Antibody Fv variants against a YrhB domain-containing protein

Target, a YrhB domain-containing protein from Alphaproteobacteria: MLTQDDAVALAKQHVFRLDPDFVVYAEPIVSGDFGWVFGYESNEFLRTENSGDMLAGNAPLLVERQTGAIHTLGTASPVEFYVENYLRTGDPHSSDCD

Starting Fv, numbered sequentially along each chain: VH: QVQLQQSGAEVKKPGESLKISCKGSGYTFTNFLIGWVRQMPGKGLEWMGIIDPKYSDIRYSPSFQGQVTISADKSISTAYMQWSSLKASDTAMYYCARVPFYVTPRGYYYGTYALDIWGQGTMVTVSS VL: DIQMTQSPSTLSASVGDRVTITCRASQSIYDALAWYQQKPGKAPKLLIYQASTLQSGVPSRFSGSESGTEFTLTISSLQPDDFATYYCQQSYGGTITFGQGTKLEIK

In silico complex, binder last:
């Protein structure tokens, strides 16, 4: 069982491996019994506040409360769509119908 | 050079099927979305739908849901649009475009979609 | 449904003029607005995204601003290359919507 602080730490390690300049927004986009969904951004944008420095393609990360496993969501649909797929099937990108 | 190369112009009759293509090069294809835009002769731009080629996640404009099929083959960096039965009203220029996505600090419901690189367009003419 | 009302539909101007083109959203879209330029027979070109951020390679005479639900594209000193049709585009609320376009003509 993870705390939110634990989840933030895992998300930070994940994005750091992508690029050392990447940082995680500590306030989750959504959270629940499943865990947390976090956004992330470049430190350059956070420092400059210039919209031109914002990341592109930075899909939100779902961190599982029970395991700390991280799932990269998608960007073609709302965050809720991917979370609902995850809750239903364990895969945020599932095309399964019930 | 980042490019989207679209398939050539098509002249078709009503009732015929069609599949047009959009090939990305000069970038990692699966790191961006591909959006499709229709422009009828002398008219403005209309969003048709968007695909995430990494997962084949598709979202259609309500106006085009059920009218076309969007797909991708990431192994060849190509997105597609298909009609099963063309109509004269499908006569238009069709563009594909690359879409970066942005997450806001406050939480994110949808990305802020800008279409940063466009294909040259595929003219589709449907007439009897 | 988020509607984008673009005005004017046609604008006549001379080289050197300062011109403004306006889009208004039917509800708050925050900064989820882009501007495009399209010349006859060509694909659109991204000018501005996130309301005010200039795309790489776009001349600095182009600028974007927002006030509430009103968004403005400004060309500070019109050049011959700037005669084209301009579109705004919103991306908030799960859909993408374009304005109907503004044709900028030489006076």
């Amino acid at each position: 069982m993870l705390t939110q602080d634990d989840a933030v730490a895992l998300a930070k390690q994940h994005v750091f491996r992508l690029d050392p300049d990447f940082v995680v927004y500590a306030e989750p986009i959504v959270s629940g019994d499943f865990g947390w969904v976090f956004g992330y951004e470049s430190n350059e944008f956070l420092r400059t506040e210039n919209s031109g420095d914002m990341l592109a393609g930075n899909a939100p990360l779902l961190v599982e409360r029970q395991t700390g496993a991280i799932h990269t969501l998608g960007t073609a649909s709302p965050v809720e769509f991917y979370v609902e797929n995850y809750l239903r099937t364990g895969d945020p990108h599932s095309s399964d119908c019930d | 050079q980042v490019q989207l190369q679209q398939s050539g112009a098509e002249v078709k009759k009503p009732g015929e099927s069609l599949k047009i293509s959009c090939k990305g090069s000069g970038y990692t294809f699966t790191n961006f979305l591909i959006g499709w835009v229709r422009q009828m002769p002398g008219k403005g731009l209309e969003w048709m739908g968007i695909i995430d080629p990494k997962y084949s996640d598709i979202r259609y404009s309500p106006s085009f849901q059920g009218q076309v099929t969007i797909s991708a083959d990431k192994s060849i960096s190509t997105a597609y649009m298909q009609w099963s039965s063309l109509k004269a009203s499908d006569t238009a220029m069709y563009y594909c475009a690359r879409v970066p996505f942005y997450v806001t600090p406050r939480g994110y419901y949808y990305g802020t979609y800008a279409l940063d690189i466009w294909g040259q367009g595929t003219m589709v003419t449907v007439s009897s | 449904d988020i509607q984008m009302t673009q005005s004017p539909s046609t604008l006549s101007a001379s080289v050197g003029d300062r011109v403004t083109i306006t889009c208004r959203a039917s509800q708050s879209i925050y900064d989820a607005l882009a501007w495009y330029q399209q010349k006859p027979g060509k694909a659109p070109k991204l000018l501005i995204y996130q309301a005010s951020t200039l795309q790489s390679g776009v001349p600095s005479r182009f600028s974007g601003s927002e006030s509430g639900t009103e968004f403005t594209l400004t060309i500070s000193s019109l050049q011959p290359d700037d005669f084209a049709t301009y579109y705004c585009q919103q991306s908030y609320g799960g859909t993408i919507t374009f304005g109907q376009g503004t044709k900028l003509e030489i006076k």

All structures and changes in binding described here were computed, and none was measured.

The first variant modeled was heavy Y to S at position 55, in CDR-H2, and it appeared to impair binding. The tyrosine had rested against target H93. With serine the complex could not be placed reliably, but so short a side chain probably could not replace the ring's packing. The starting design remained the incumbent, the best design so far and the base for the next variant.

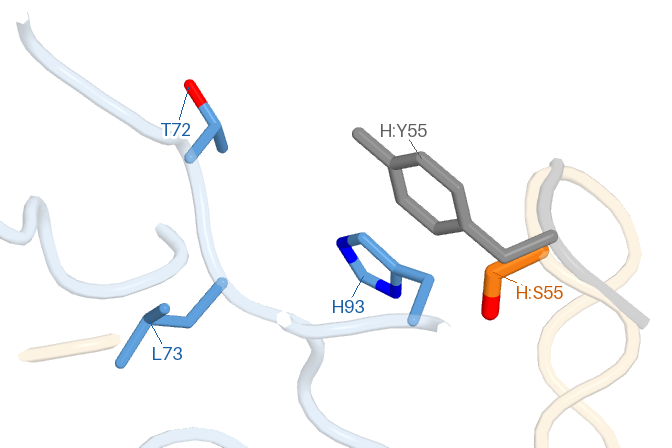
Heavy Y to S at position 55, laid onto the earlier pose, with the old side chain gray, the new one orange and target T72, L73 and H93 blue. Throughout, dashed lines are the polar contacts of just the one model drawn; the text counts only contacts that most of the models share.

For heavy D to H at position 52, also in CDR-H2, the predicted consequence was worse binding. The aspartate had only grazed target G74, T75 and A76, and the histidine variant gave no dependable structure. Such light contacts explained little, although there may have been no room for a ring. The aspartate was kept.

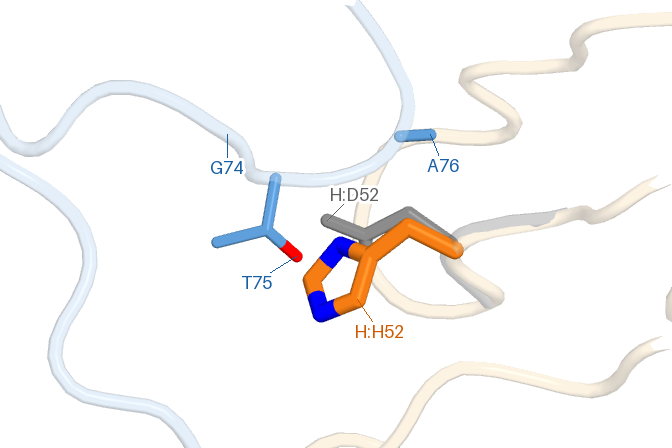
Heavy D to H at position 52, laid onto the earlier pose, with target G74, T75 and A76.

When heavy D to F at position 57 was introduced, predicted binding was greatly weakened. This CDR-H2 aspartate had hydrogen-bonded to target Y82 and H93 while lying against Y82. A phenylalanine side chain cannot form those bonds and is much bulkier, which may be why no convincing complex emerged. The incumbent was unchanged.

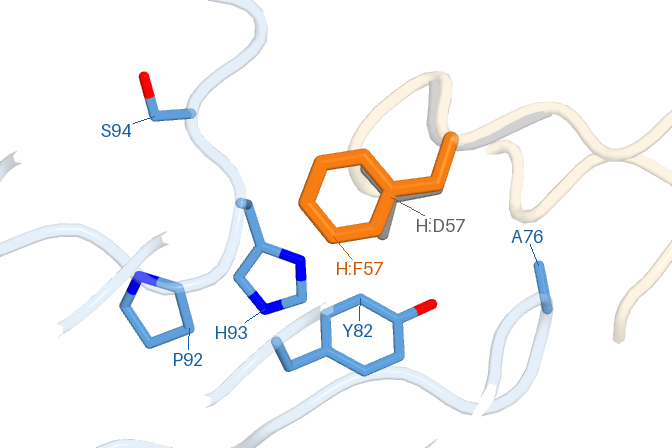
Heavy D to F at position 57, laid onto the earlier pose, near target A76, Y82 and H93.

Heavy F to I at position 101, in CDR-H3, seemed inconsequential for predicted binding. Like phenylalanine, isoleucine packed against target T75 and made a backbone-to-backbone hydrogen bond with target G57, a bond that needs no particular side chain. Heavy L33 and Y113 stopped packing against target T75, at no evident cost. The substitution was not carried forward.

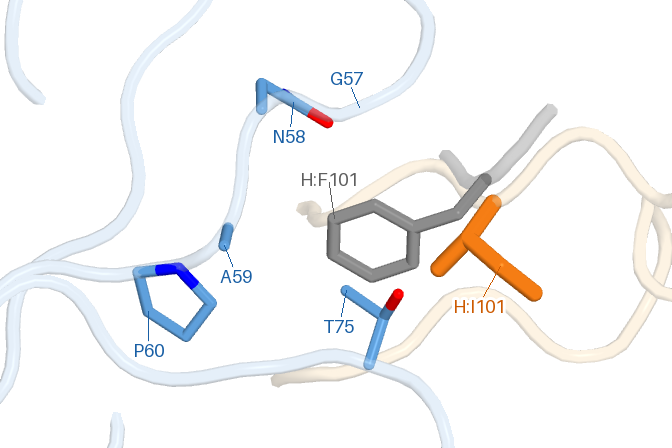
Heavy F to I at position 101, with target G57, N58, P60 and T75.

In CDR-H1, heavy L to N at position 33 was predicted to strengthen binding. Leucine had simply leaned on target T75, whereas asparagine hydrogen-bonded to both its backbone and its side chain. Threonine offers a hydroxyl as well as a methyl group, so a small amide plausibly suited it better than a hydrocarbon. Elsewhere, heavy V103 lost contact with target N58 and P60, and light T53 lost its hydrogen bond to target S51. This variant became the incumbent.

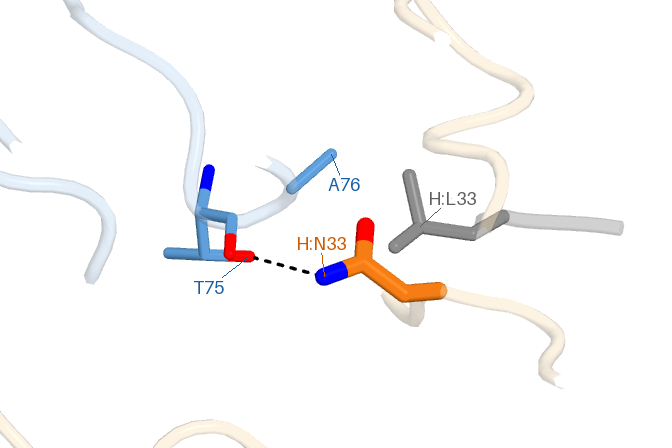
Heavy L to N at position 33, with target T75 and A76.

Heavy N to Q at position 33 was modeled next, and it appeared to impair binding severely. The asparagine's hydrogen bonds to target T75 gave way to a complex too uncertain to interpret. Glutamine carries the same amide one methylene farther out, which suggested that reach mattered here as well as polarity. Asparagine stayed.

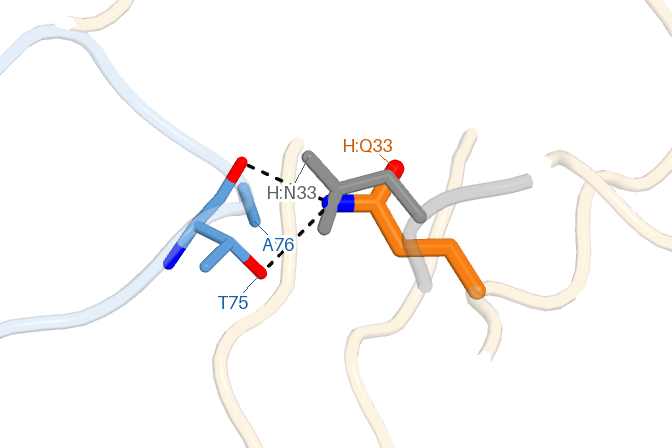
Heavy N to Q at position 33, with target T75 and A76.

For heavy R to I at position 59 together with heavy Y to W at position 109, the computed result was far worse binding. In the incumbent, the CDR-H2 arginine lay along target S77 and P78, and the CDR-H3 tyrosine touched target I29. The variant had no trustworthy bound arrangement, and neither substitution was tried alone, so the loss could not be assigned to either. Both were dropped.

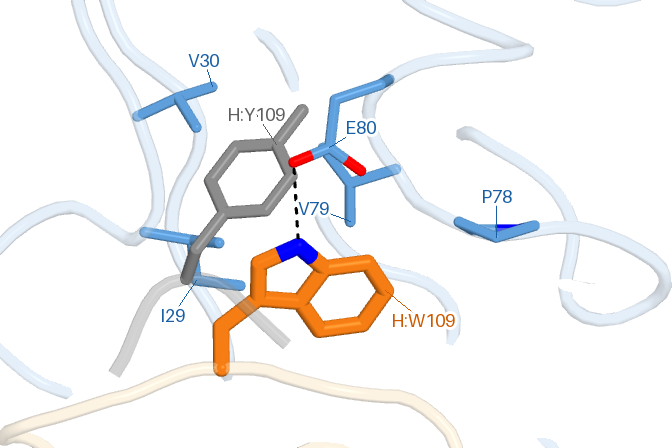
Heavy Y to W at position 109, with target I29, P78, V79 and E80.

When heavy V to L at position 103 was introduced into CDR-H3, predicted binding improved. Valine had packed against target Y25, and leucine kept that contact while also reaching G39 in a target strand. Glycine leaves the backbone exposed, and the longer hydrophobic side chain probably filled space above it. Heavy N33 also gained contact with target A76, although heavy D57 lost its hydrogen bond to target Y82 and heavy Y102 its packing against target M54. The leucine was carried forward.

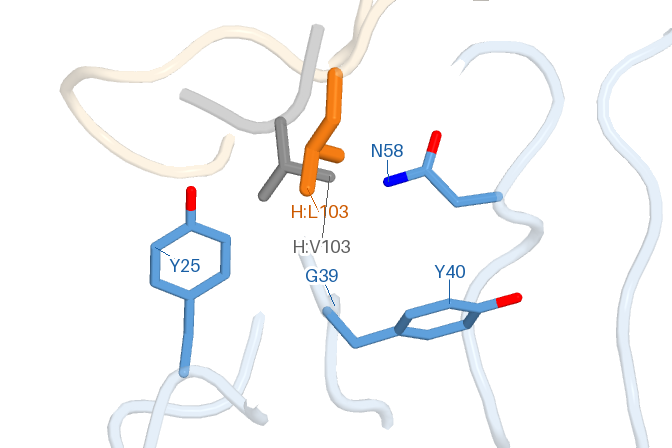
Heavy V to L at position 103, with target Y25, G39, Y40 and N58.

Heavy D to P at position 57 seemed strongly unfavorable to binding in the prediction. The aspartate had still been touching and hydrogen-bonding to target H93, while the proline variant could not be positioned with confidence. Proline may have distorted the loop, but it also shared with phenylalanine the lack of a polar side chain, which pointed to a need for hydrogen bonding here. The incumbent stood.

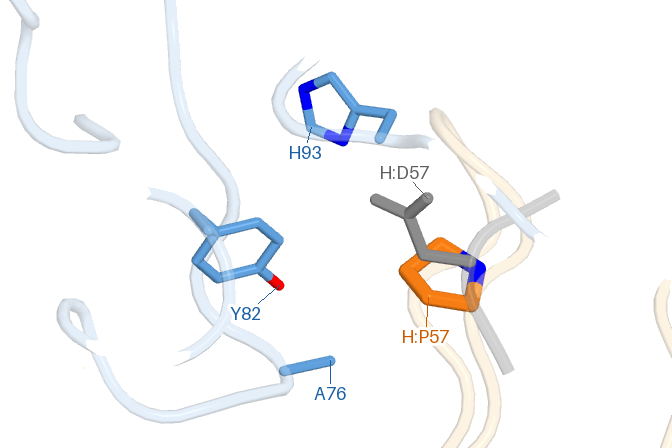
Heavy D to P at position 57, with target A76, Y82 and H93.

In CDR-H3, heavy P to Y at position 105 was predicted to strengthen binding. Proline had only brushed target M54, and tyrosine made no lasting contact with the target, so the benefit was probably indirect. Heavy Y102 regained target M54, and heavy Y109 picked up packing against target Y25 and a hydrogen bond to the backbone of target E27, while heavy L103 let go of target Y25. Removing proline's backbone constraint may have let the loop settle more favorably. This variant became the incumbent.

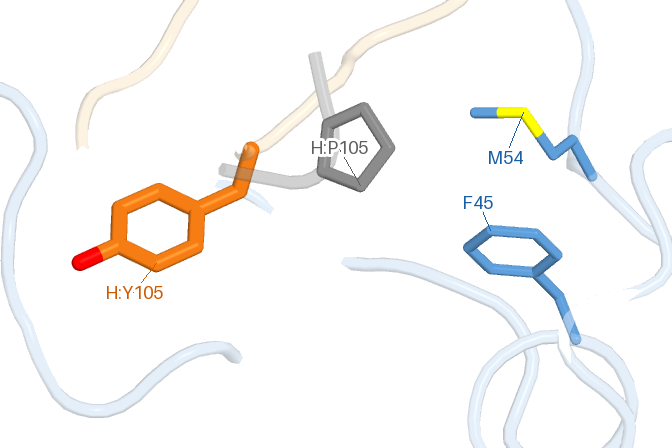
Heavy P to Y at position 105, with target F45 and M54.

The next variant modeled was heavy Y to N at position 109, and it appeared to impair binding. The tyrosine had spread across target Y25, E27 and I29 and bonded to the E27 backbone, whereas asparagine scarcely reached I29. Heavy L103 and Y105 came into contact with target Y25, but apparently did not make up for the missing ring. Tyrosine was retained.

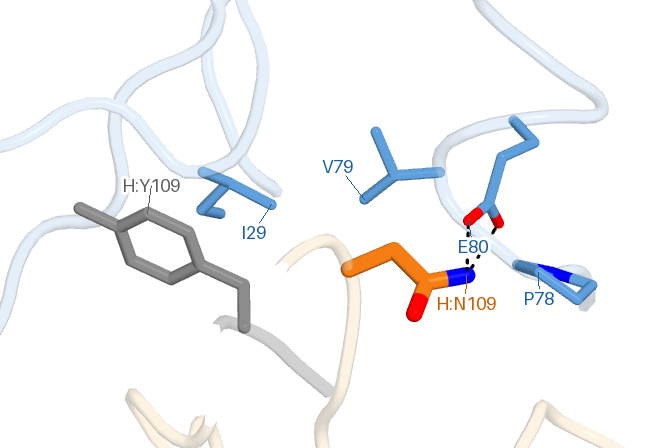
Heavy Y to N at position 109, with the old binder laid onto the new pose, near target I29, P78, V79 and E80.

For heavy T to P at position 104, the predicted consequence was worse binding. Both residues made only glancing contact with target M54. Farther along CDR-H3, however, heavy Y109 lost its packing against target Y25 and its bond to the backbone of target E27. These were the contacts it had gained when proline left position 105, suggesting that proline in this stretch held the loop in a less suitable shape. Threonine stayed.

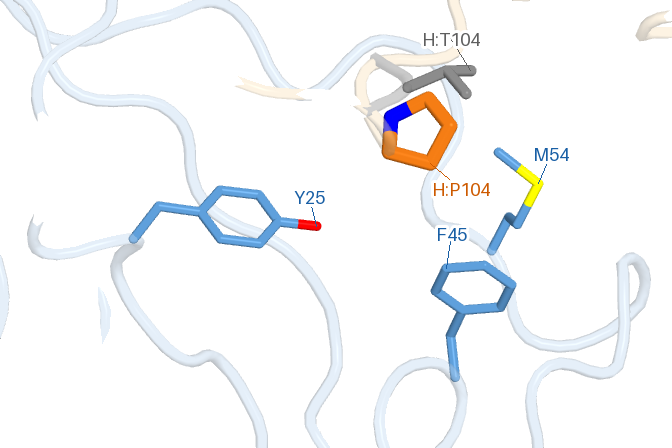
Heavy T to P at position 104, with target Y25, F45 and M54.

When heavy Y to E at position 109 was introduced, predicted binding was weakened. Glutamate kept none of the tyrosine's contacts with target Y25, E27 and I29. Heavy Y105 took over hydrogen bonding to the backbone of target E27, and heavy Y102 lost target M54. A negative charge near target E27 may have been unwelcome, but loss of the broad aromatic surface would account for both this result and the asparagine one. The substitution was discarded.

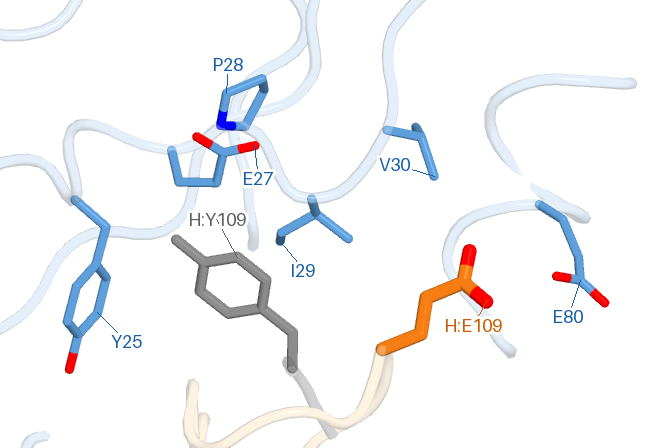
Heavy Y to E at position 109, with target Y25, E27, I29 and E80.

Heavy F to W at position 101 and light Q to F at position 50, placed together in the incumbent, seemed favorable to predicted binding. Tryptophan preserved the backbone bond to target G57 and the contact with target T75, and its larger ring system also covered target G57, N58 and P60. In CDR-L2, phenylalanine packed against target S51 and M54, which glutamine had only skimmed. Heavy Y102 gained contact with target L55 and heavy Y113 a hydrogen bond to the backbone of target A76, while heavy N33 stopped packing against that alanine. Both aromatics plausibly filled loosely occupied space, but their contributions were not separated. The pair was carried forward.

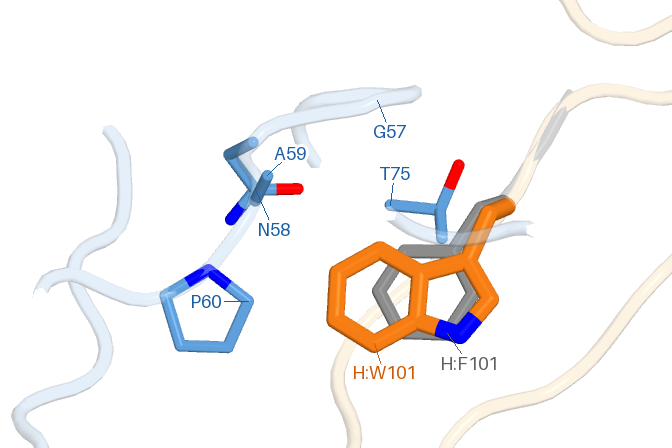
Heavy F to W at position 101, with target G57, N58, P60 and T75.

Across CDR-H2 and CDR-H3, heavy D to G at position 52 with heavy Y to S at position 113 was predicted to weaken binding greatly. The tyrosine had pressed against target T75 and hydrogen-bonded to the backbone of target T75 and A76, whereas serine had no stable contact. Glycine, like the aspartate before it, hardly touched that target loop. Heavy D57 switched from target H93 to the backbone of target T75, and heavy Y109 lost target Y25. New packing by heavy F32 on target A56 and heavy N33 on target T75 evidently did not compensate, and neither substitution was kept.

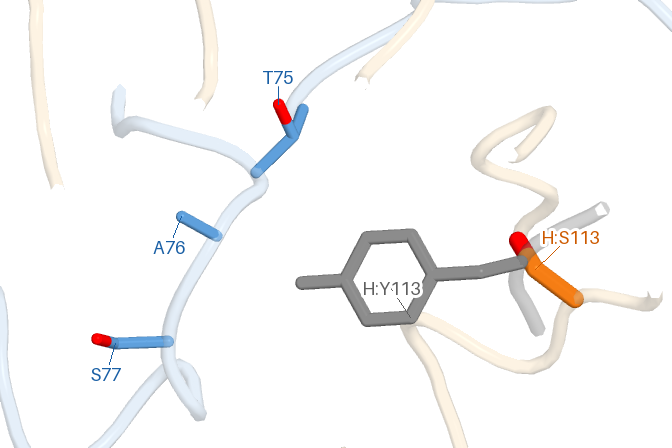
Heavy Y to S at position 113, with target T75, A76 and S77.

Light Y to R at position 49, in the framework, was modeled next, and it appeared to leave binding about the same. Either side chain only grazed target S51 and G52, and light T53 stopped packing against target S51. The position was probably too peripheral for the added charge to matter. The incumbent kept its tyrosine.

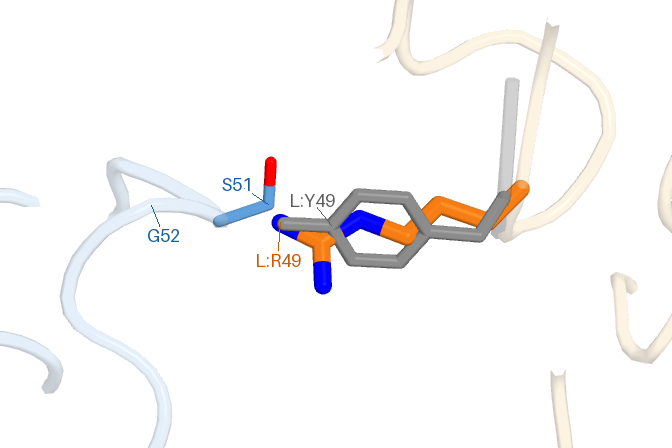
Light Y to R at position 49, with target S51 and G52.

For heavy Y to S at position 113 on its own, the computed result was worse binding. Serine, presumably too short, again lost the tyrosine's packing against target T75 and its bonds to the backbone of target T75 and A76. Heavy Y109 also lost its bond to the backbone of target E27. The decline was smaller than when heavy D to G at position 52 came with it, implying that the glycine had done further harm in that pair. The incumbent was unchanged.

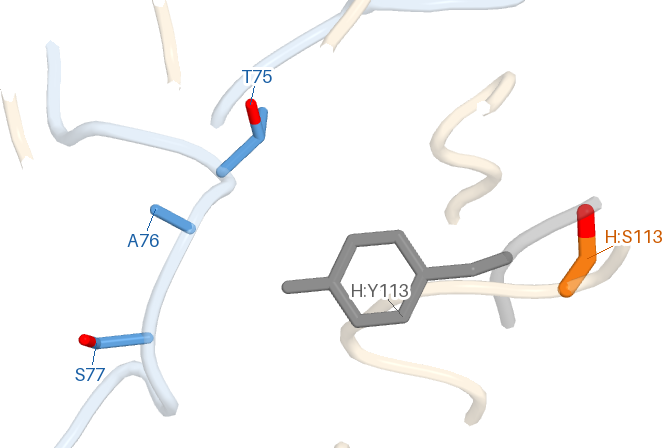
Heavy Y to S at position 113 alone, with target T75, A76 and S77.

The best design overall carried heavy L to N at position 33, F to W at position 101, V to L at position 103 and P to Y at position 105, along with light Q to F at position 50. It was predicted to bind far better than the starting Fv, and its interface was modeled with confidence.

Final Fv: VH: QVQLQQSGAEVKKPGESLKISCKGSGYTFTNFNIGWVRQMPGKGLEWMGIIDPKYSDIRYSPSFQGQVTISADKSISTAYMQWSSLKASDTAMYYCARVPWYLTYRGYYYGTYALDIWGQGTMVTVSS VL: DIQMTQSPSTLSASVGDRVTITCRASQSIYDALAWYQQKPGKAPKLLIYFASTLQSGVPSRFSGSESGTEFTLTISSLQPDDFATYYCQQSYGGTITFGQGTKLEIK

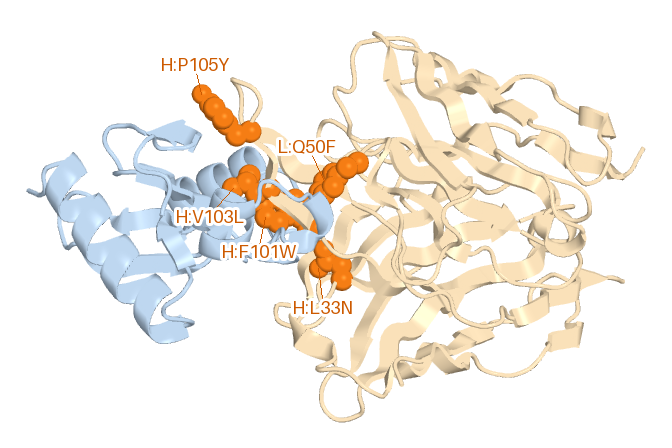
The whole final complex, with the target pale blue, the binder pale orange and the side chains that differ from the start as orange spheres.

The predictions favored a binder that met target T75 and A76 with well-placed hydrogen bonds, from a short amide at heavy 33 and a tyrosine at heavy 113. Beside these, they favored aspartate at heavy 57, bonded to target Y82 and H93 in the final model, and tyrosine at heavy 55 against target H93. Heavy I50 lay on target A76, and heavy R59 on target S77 and P78.

Over the rest of the site, the predictions favored large aromatic or hydrophobic side chains: leucine at heavy 103 against target Y25, I29 and G39, and tyrosine at heavy 109 against target Y25 and I29 and bonded to the E27 backbone. Tryptophan at heavy 101, over target G57, N58, P60 and T75, and phenylalanine at light 50, on target S51 and M54, were favored as a pair. Heavy Y102, never varied, covered target M54, L55 and A56.

The predictions disfavored proline at heavy 104 or 105, small or acidic replacements for the contacting tyrosines, a longer amide at heavy 33 and nonpolar residues at heavy 57. They also argued for leaving heavy D52 in place, although it made little direct contact with the target.